# Minibinder mutations at the surface of an undecaprenyl-diphosphatase

The target is undecaprenyl-diphosphatase from Chitinophagaceae.

Target sequence: MLKYIPLSILLWTAGQAHAQNMDIDILKRINASGNYSPVVTKISSSAYAFGVGIPIGLTMAGQFSGDLELRNKGLRIAETVVMSSVVTELLKRAARRNRPSYTYPELVKAYAPGNDVKSFPSGHTSLAFSTATSVSLEFKKWYITVPAFVWAGSVGYSRMYLGAHYPSDVLCGAIVGTGTAFATHWLNKKLFPAKQTLKPAPAF

Starting binder: MEELIGLLEALIINHAKMNKKDKEAAEAAGKGEEGEKIQRDVKIFNTKSPIKVLSIMLETQLEMAADDDGDPEAAEALKKIRQ

Structure prediction before any mutation:
């Protein structure tokens, strides 16, 4: 009867059940309880503040100062953020994973709103990691890179603390954000090689 | 999803136009009224194009916040931008 099910399918399904148990077990330890901290909510929302604000700030500073390279850094970061969001949304629609507070309402308390069927991967985490990676690729300074990834990691942690995402959602969000930033940076170099001379951006 | 793919497509098209304009300006480099007119037209385009890129990025992030995170302020901002 069931002897026709290949061992590979059985091992794959057992591995998925084990991964889900680890996800909920780890999340229960991190998820906020009686001592909810609103600082963590601010860390979570900073993903959008910096993910949007950094490209705008760099592009405008470059445009107004006539620093064409600084402006182009801001534009490349903006392109990375768009690409990361598209990939993240595509994965969310393919996965349709239920959020932990929907599946386990007795174990996980949600402190942040969200679409119940868009758990995998974490959008805040992918945005934070794409921002941190893109900024790091553009400036290549340890005193930028180290704080940027500390911040991106804290955004990822905040999503579990707020009960919005599983640890695996956060991990994959970090991978997607980092991966799309590298891919977008590489594509820009191959498709739009640097010019030997660029005229300064016009002053306003 | 259709909105996000459209925004990505618009971003790619705008980037390609910027590169084409830069090539036109480089080929027009030199003395002469026609070459300077082309470089002036490229300069005008390059003043507006960063704003378009940032607008596409902002709309993308508002779409994510409204749909994925259920943020009603983001949904309202999207309605205003798309009027």
């Amino acid at each position: 009867m069931l002897k026709y099910i290949p061992l590979s399918i059985l091992l794959w399904t057992a591995g998925q059940a084990h991964a889900q148990n680890m996800d909920i077990d780890i999340l229960k330890r991190i998820n906020a309880s009686g001592n909810y901290s609103p600082v963590v909510t601010k860390i979570s929302s900073s993903a959008y503040a910096f993910g949007v604000g950094i490209p705008i700030g760099l592009t405008m500073a470059g445009q107004f100062s006539g620093d064409l390279e600084l402006r182009n850094k801001g534009l490349r970061i903006a392109e990375t953020v768009v690409m990361s969001s598209v990939v993240t949304e595509l994965l969310k629609r393919a996965a349709r994973r239920n959020r932990p507070s929907y599946t386990y309402p007795e174990l996980v308390k949600a402190y942040a709103p969200g679409n119940d069927v868009k758990s995998f991967p974490s959008g805040h985490t992918s945005l934070a990691f794409s921002t941190a990676t893109s900024v790091s690729l553009e400036f290549k300074k340890w005193y930028i890179t180290v704080p940027a990834f500390v911040w991106a990691g804290s955004v990822g942690y905040s999503r579990m603390y707020l009960g919005a995402h599983y640890p695996s959602d956060v991990l994959c969000g970090a991978i997607v954000g980092t991966g799309t930033a590298f891919a977008t940076h590489w594509l820009n170099k191959k498709l739009f090689p640097a010019k030997q001379t660029l005229k300064p951006a016009p002053a306003f | 999803m259709e909105e996000l793919i459209g925004l990505l497509e618009a971003l790619i098209i705008n980037h390609a136009k910027m590169n084409k304009k830069d090539k036109e300006a480089a080929e027009a480099a030199g003395k002469g009224e026609e070459g300077e007119k082309i470089q002036r037209d490229v300069k005008i385009f390059n003043t507006k194009s960063p704003i378009k890129v940032l607008s596409i990025m902002l709309e993308t992030q508002l779409e994510m916040a409204a749909d994925d995170d259920g943020d009603p302020e983001a949904a309202e901002a999207l309605k205003k931008i798309r009027q």

Every structure and outcome here is a computational prediction of how the two proteins meet, and none has been measured.

## The binder's first helix

With N19→L, is binding to the target tightened or loosened? Seemingly neither, according to the prediction. The binder's N19 rests against the target's F192, and leucine does the same. A greasy side chain looks like a natural partner for an aromatic ring, but it finds no additional partner here. The starting design remains the baseline.

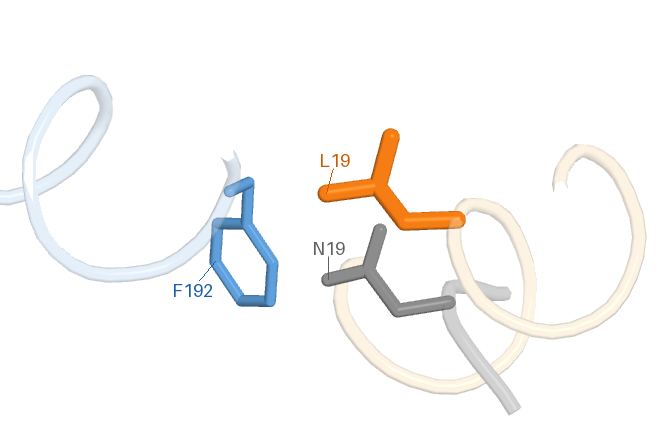
N19→L beside the target's F192, with the old side chain in gray, the new one in orange and target residues in blue. Each close-up shows one of several predicted models, with close polar atoms joined by dashes; only those that persist from model to model count as bonds in the text.

Does L11→H/H15→M/Q39→T/T60→W make this a better binder? No, it is predicted to be far worse, and the mutant has no reliable placement on the target. In the baseline, L11 and T60 both touch the target's V82, while H15 hydrogen-bonds to its E79. Methionine cannot replace that bond, and tryptophan may crowd V82, but with the mutations arriving together, the cause stays open.

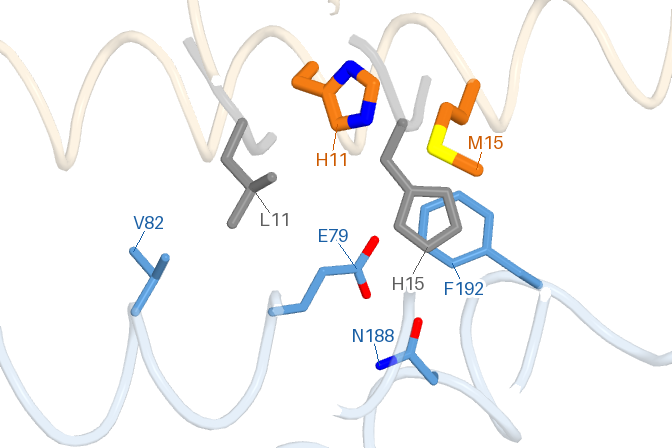
H15→M and L11→H overlaid on the baseline's pose, with the target's E79, V82, N188 and F192.

## The second helix and the face around V52

Is there any binding benefit from D22→N/I56→V/Q61→F/A65→I? None: the combination is a large predicted liability, again without a dependable pose. The binder's D22 and I56 have no steady contacts to lose. Its Q61 and A65 both lie against the target's Y48, and Q61 hydrogen-bonds to the target's S85. Enlarging both while removing that bond could plausibly spoil the fit.

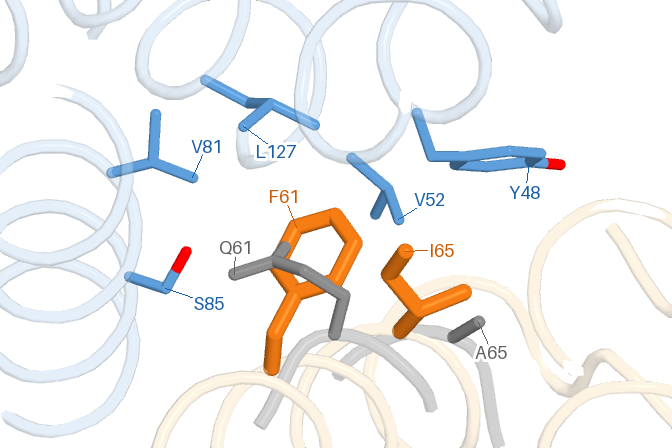
Q61→F and A65→I among the target's Y48, V52, V81, S85 and L127.

With Q61→E alone, does binding tighten or loosen? Neither, by the look of the model. Glutamate is almost the same shape as glutamine, and it keeps both the packing on the target's Y48 and V52 and the hydrogen bond to S85. Elsewhere, the binder's D69 gains a salt bridge to the target's R99, with no net reward. The baseline stays put.

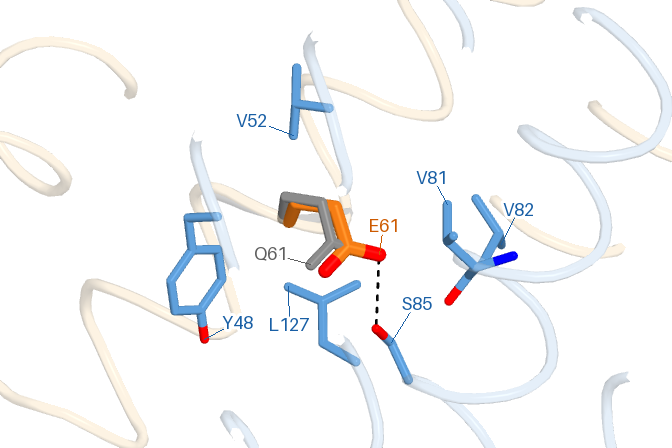
Q61→E with the target's Y48, V52 and S85 among the surrounding residues.

Does L54→Y improve the binder? No, it is predicted to be no different. Leucine sits on the target's P55, I56 and T59, whereas tyrosine hydrogen-bonds to T59 and reaches L75 and A78. The whole binder shifts, and its M1 leaves the target's E89, L90 and R93 for Y48. The gains and losses appear to cancel, so leucine stays.

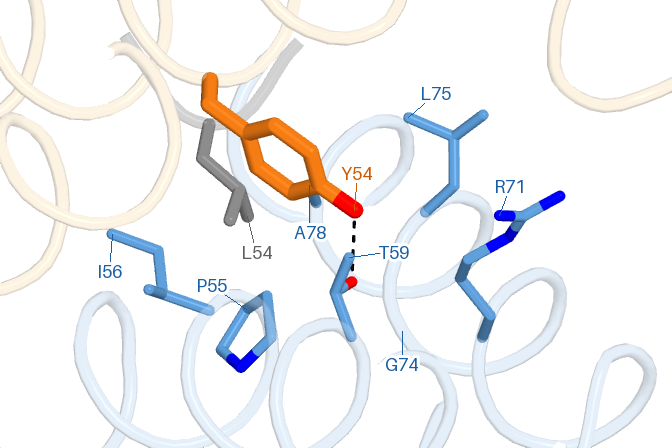
L54→Y near the target's P55, I56, T59, L75 and A78.

Does any binding benefit come from D22→A/K43→E/N46→K/M57→G? None is predicted; this mutant is far worse and never settles into a convincing pose. The binder's D22, K43 and N46 make little or no contact, but M57 lies across the target's V52, P55, I56, A78, V81 and V82. Glycine leaves that hydrophobic patch uncovered and tends to destabilize helices, making it the likeliest culprit, though it is not tested alone.

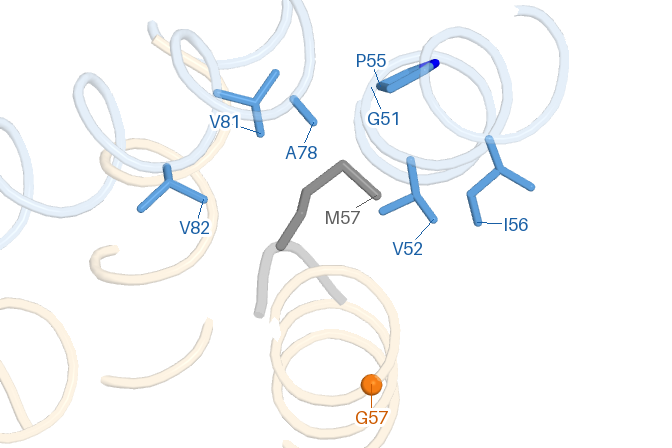
M57→G overlaid on the baseline's pose, with target residues including V52, P55, I56, V81 and V82.

## Around Q63, R71 and the loops

With P50→N, is binding tightened or loosened? Greatly tightened, by the look of the prediction. Proline only grazes the target, while asparagine packs on the target's T59 and hydrogen-bonds to its Q63. The amide supplies a polar partner that proline cannot, and removing proline may also relax the binder's second helix. Contacts along the first helix adjust too, so the benefit may not be wholly local. This mutant becomes the baseline.

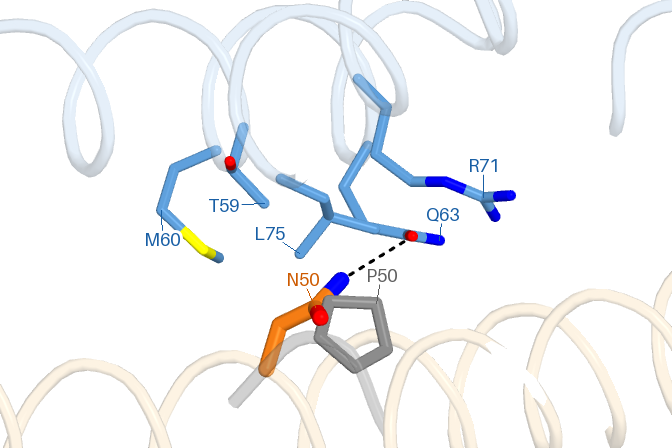
P50→N with the target's T59, M60, Q63, R71 and L75.

Does L7→K/I12→K/N14→L/G70→Y make for a better binder? No, the model makes it a much worse one. The binder's L7 packs on the target's V82, and lysine gives up that contact. K12 touches the target's L191 and Y70 reaches its G114 and N115, while L14 finds no steady partner. Adding charges beside a hydrophobic surface may be costly, as may replacing a flexible loop glycine.

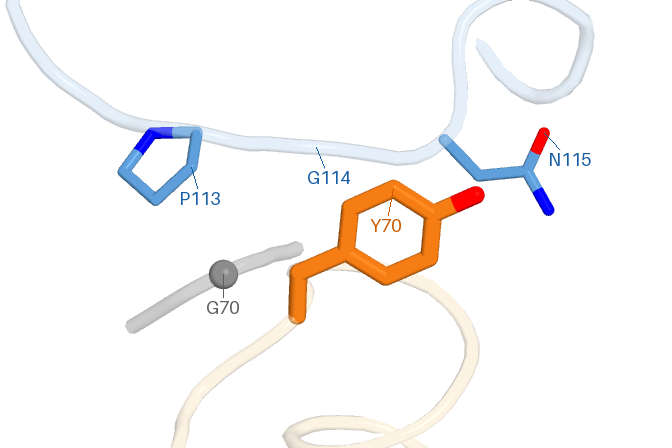
G70→Y next to the target's P113, G114 and N115.

Is there a binding benefit from N50→T/I51→Q/D71→L/E73→Y? No, it is a predicted liability. T50 still packs on the target's Q63 but loses the hydrogen bond, and Q51 lets go of its M60. L71 cannot make aspartate's hydrogen bonds to the target's S45 and H124, and Y73 forfeits a salt bridge to its K42. Any of these losses could contribute.

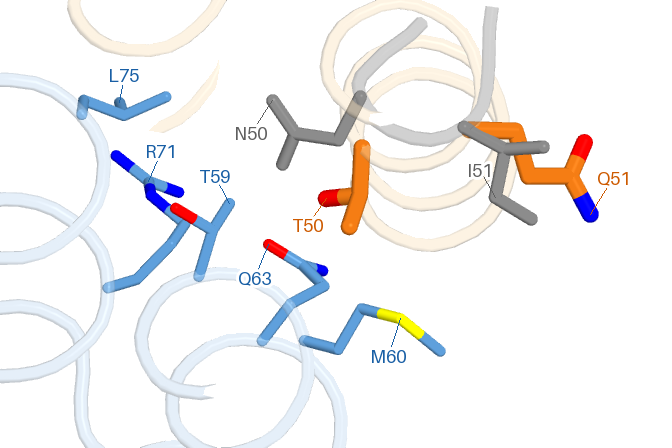
N50→T and I51→Q near the target's T59, M60, Q63, R71 and L75.

With M18→N/K43→A/M57→F/Q61→E, does binding tighten or loosen? It tightens, going by the prediction. N18 hydrogen-bonds to the target's R71, where methionine only packed. In the baseline, M57 touches the target's A78, V81 and V82; the broad ring of F57 also covers V52, P55 and I56. A43 gives up contact with the target's F64, and E61 keeps the bond to S85.

Since Q61→E was neutral in the starting design, N18 and F57 are the more plausible contributors, but their shares cannot be separated. All four mutations enter the baseline.

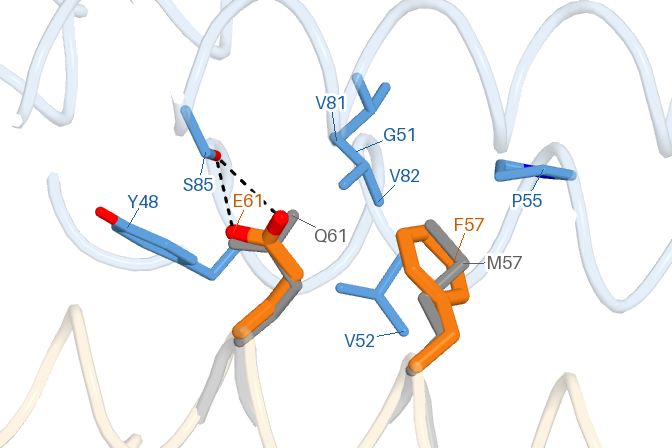
M57→F and Q61→E against target residues including V52, P55, V81, V82 and S85.

Does H15→F/N19→Y/N50→Y/I51→W make this binder better? No, far worse in the prediction. The aromatic side chains do find partners: Y19 hydrogen-bonds to the backbone of the target's P193, Y50 bonds to its R71, and W51 stays on its M60. However, the baseline's hydrogen bonds from H15, N18 and N50 to the target's E79, R71 and Q63 all disappear. The new contacts seem a poor exchange.

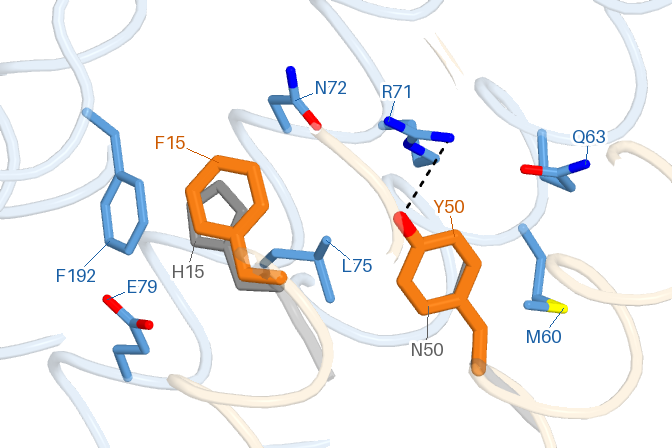
H15→F and N50→Y with target residues including Q63, R71, L75, E79 and F192.

## From S85 and E89 across to R71

Any binding benefit from M64→L? No benefit and no harm are predicted. Methionine packs on the target's S85 and E89, which the shorter, branched leucine only brushes. That suggests this packing contributes little, and M64 remains in the baseline.

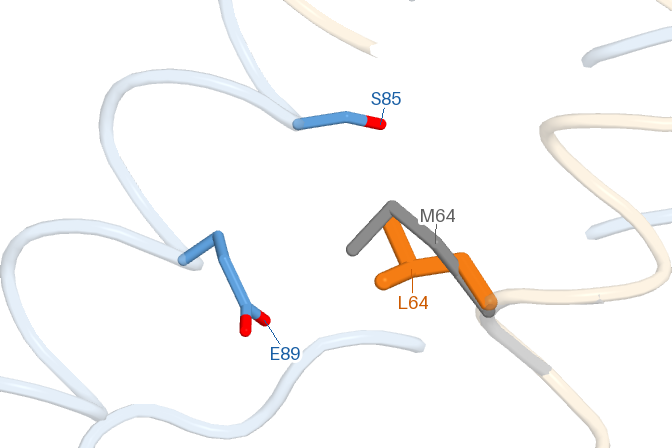
M64→L beside the target's S85 and E89.

With L11→M/N50→H/E61→L/D68→H, is binding tightened or loosened? Loosened, the model suggests. M11 keeps leucine's contacts and H50 keeps the bond to the target's Q63, but L61 cannot hydrogen-bond to its S85. H68 replaces a likely repulsion from the target's E89 with a hydrogen bond, at the price of a salt bridge to K118 and a backbone bond to N115. The binder's N18 also loses its bond to the target's R71. Relieving one awkward charge pair apparently does not cover these costs.

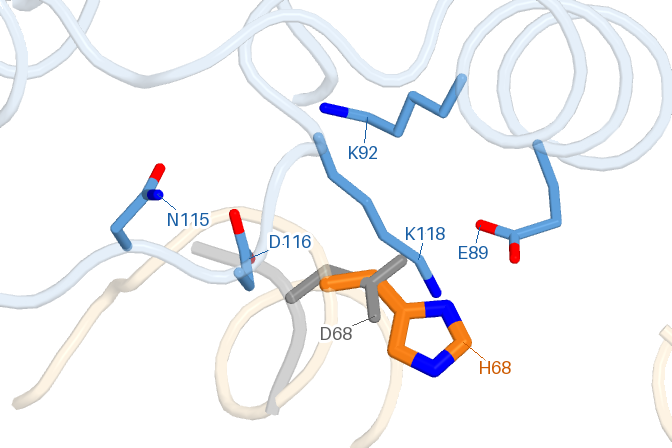
D68→H among the target's E89, K92, N115, D116 and K118.

Does N18→F make a better binder? No, a worse one, as predicted. Phenylalanine packs on the target's R71 and L75, much as the original methionine did, but cannot accept asparagine's hydrogen bond from R71. Because this mutation comes alone, it is good evidence that the site prefers a small polar partner to extra hydrophobic bulk.

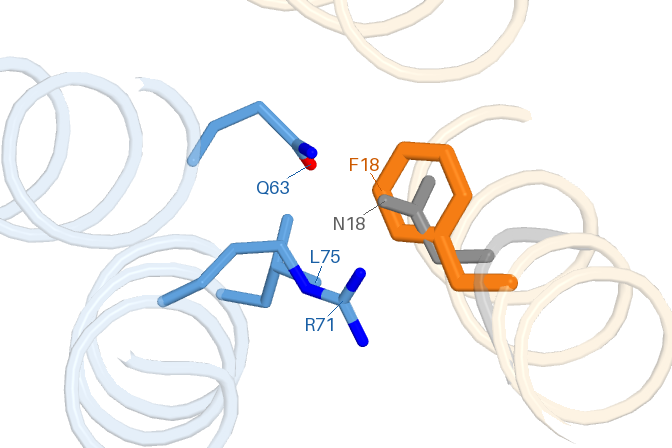
N18→F with the target's Q63, R71 and L75.

## The patch beside Y48 and the target's tail

Is there any binding benefit from K23→E/A43→P/E61→F/M64→V? None; the predicted penalty is large. E23 gains a salt bridge to the target's K195, and F61 packs broadly from its Y48 to V82 but drops the hydrogen bond to S85. V64 leaves the target's S85 and E89 for Y48. P43 has no steady contact, yet proline within a helix can distort it, which might help explain the size of the loss.

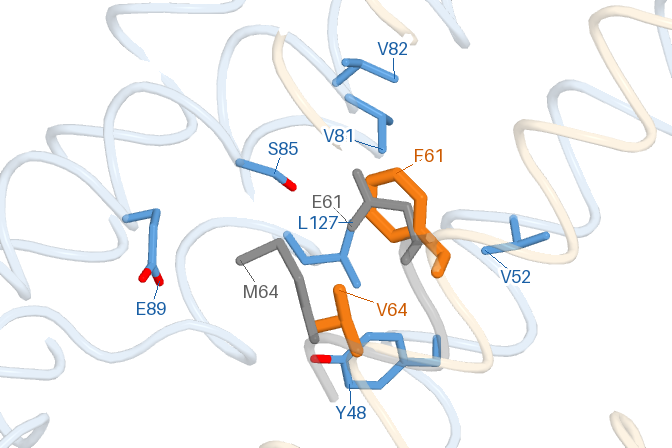
E61→F and M64→V near target residues including Y48, V52, V82, S85 and E89.

With A26→L, does binding tighten or loosen? Seemingly neither, in the model. Alanine scarcely reaches the target's L198, and leucine packs against it. That residue lies in a loop near the end of the target chain, where a contact may be too mobile to matter. Alanine stays.

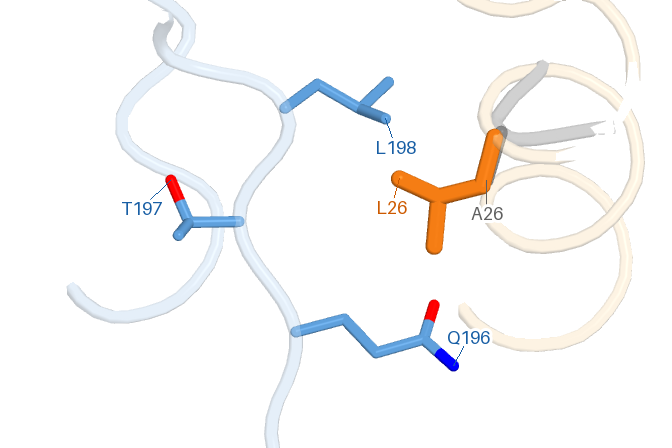
A26→L beside the target's Q196, T197 and L198.

Does L7→H/I12→L/A16→E/E61→F make this a better binder? No, it is predicted to be worse. H7 still touches the target's V82 and L12 adds contact with its F192, while E16 largely loses that ring. F61 packs widely, reaching the target's L127, but again has no bond to S85. That loss, or the more polar side chains beside V82 and F192, could account for the result.

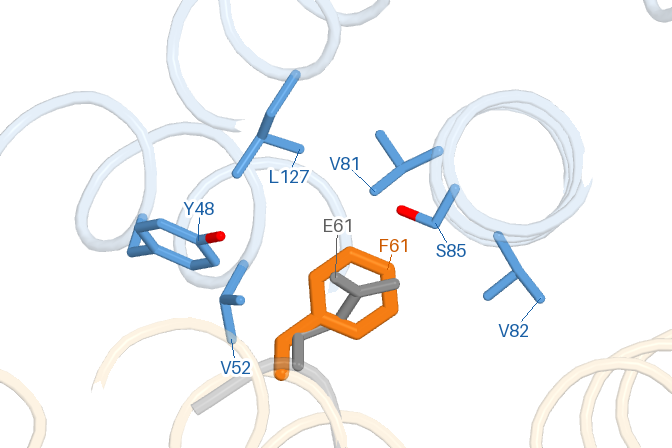
E61→F among the target's Y48, V52, V81, V82, S85 and L127.

## What this target wants

The best design carries M18→N/K43→A/P50→N/M57→F/Q61→E. It is predicted to bind far better than the starting design, and its interface is modelled with confidence.

Final binder: MEELIGLLEALIINHAKNNKKDKEAAEAAGKGEEGEKIQRDVAIFNTKSNIKVLSIFLETELEMAADDDGDPEAAEALKKIRQ

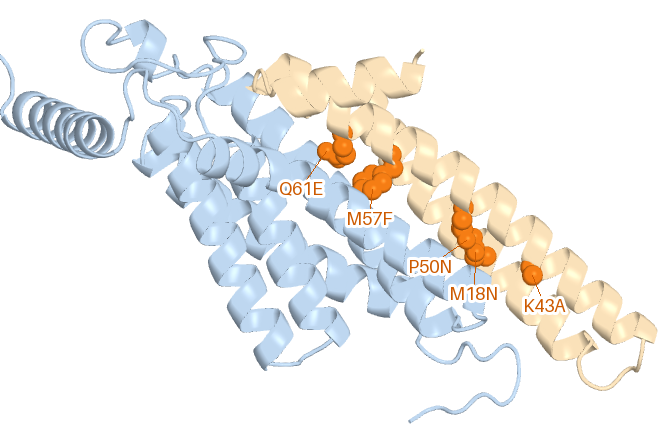
The final complex, with the target in pale blue, the binder in pale orange and side chains that differ from the start as orange spheres.

The predictions favor a hydrophobic center with well-placed polar partners around it. The binder's L7, L8, L11 and F57 meet the target's V82, with F57 and L54 covering the neighboring patch around I56. Position 57 appears to need a substantial nonpolar side chain.

At the edge, the clearest preferences are for asparagine at binder positions 50 and 18, facing the target's Q63 and R71. Position 61 accepts glutamine or glutamate, both of which hydrogen-bond to the target's S85. Every mutant with leucine or phenylalanine there fares worse, though always alongside other mutations. Similarly indirect evidence favors keeping the binder's H15 for the target's E79, D68 for K118, D71 for S45 and H124, and E73 for K42.

The predictions argue against trading these polar bonds for bulk, and more tentatively against charge beside the hydrophobic center or new glycine and proline within the helices. Leucine at binder positions 19, 26 or 64 and tyrosine at 54 are tolerated but bring no predicted gain.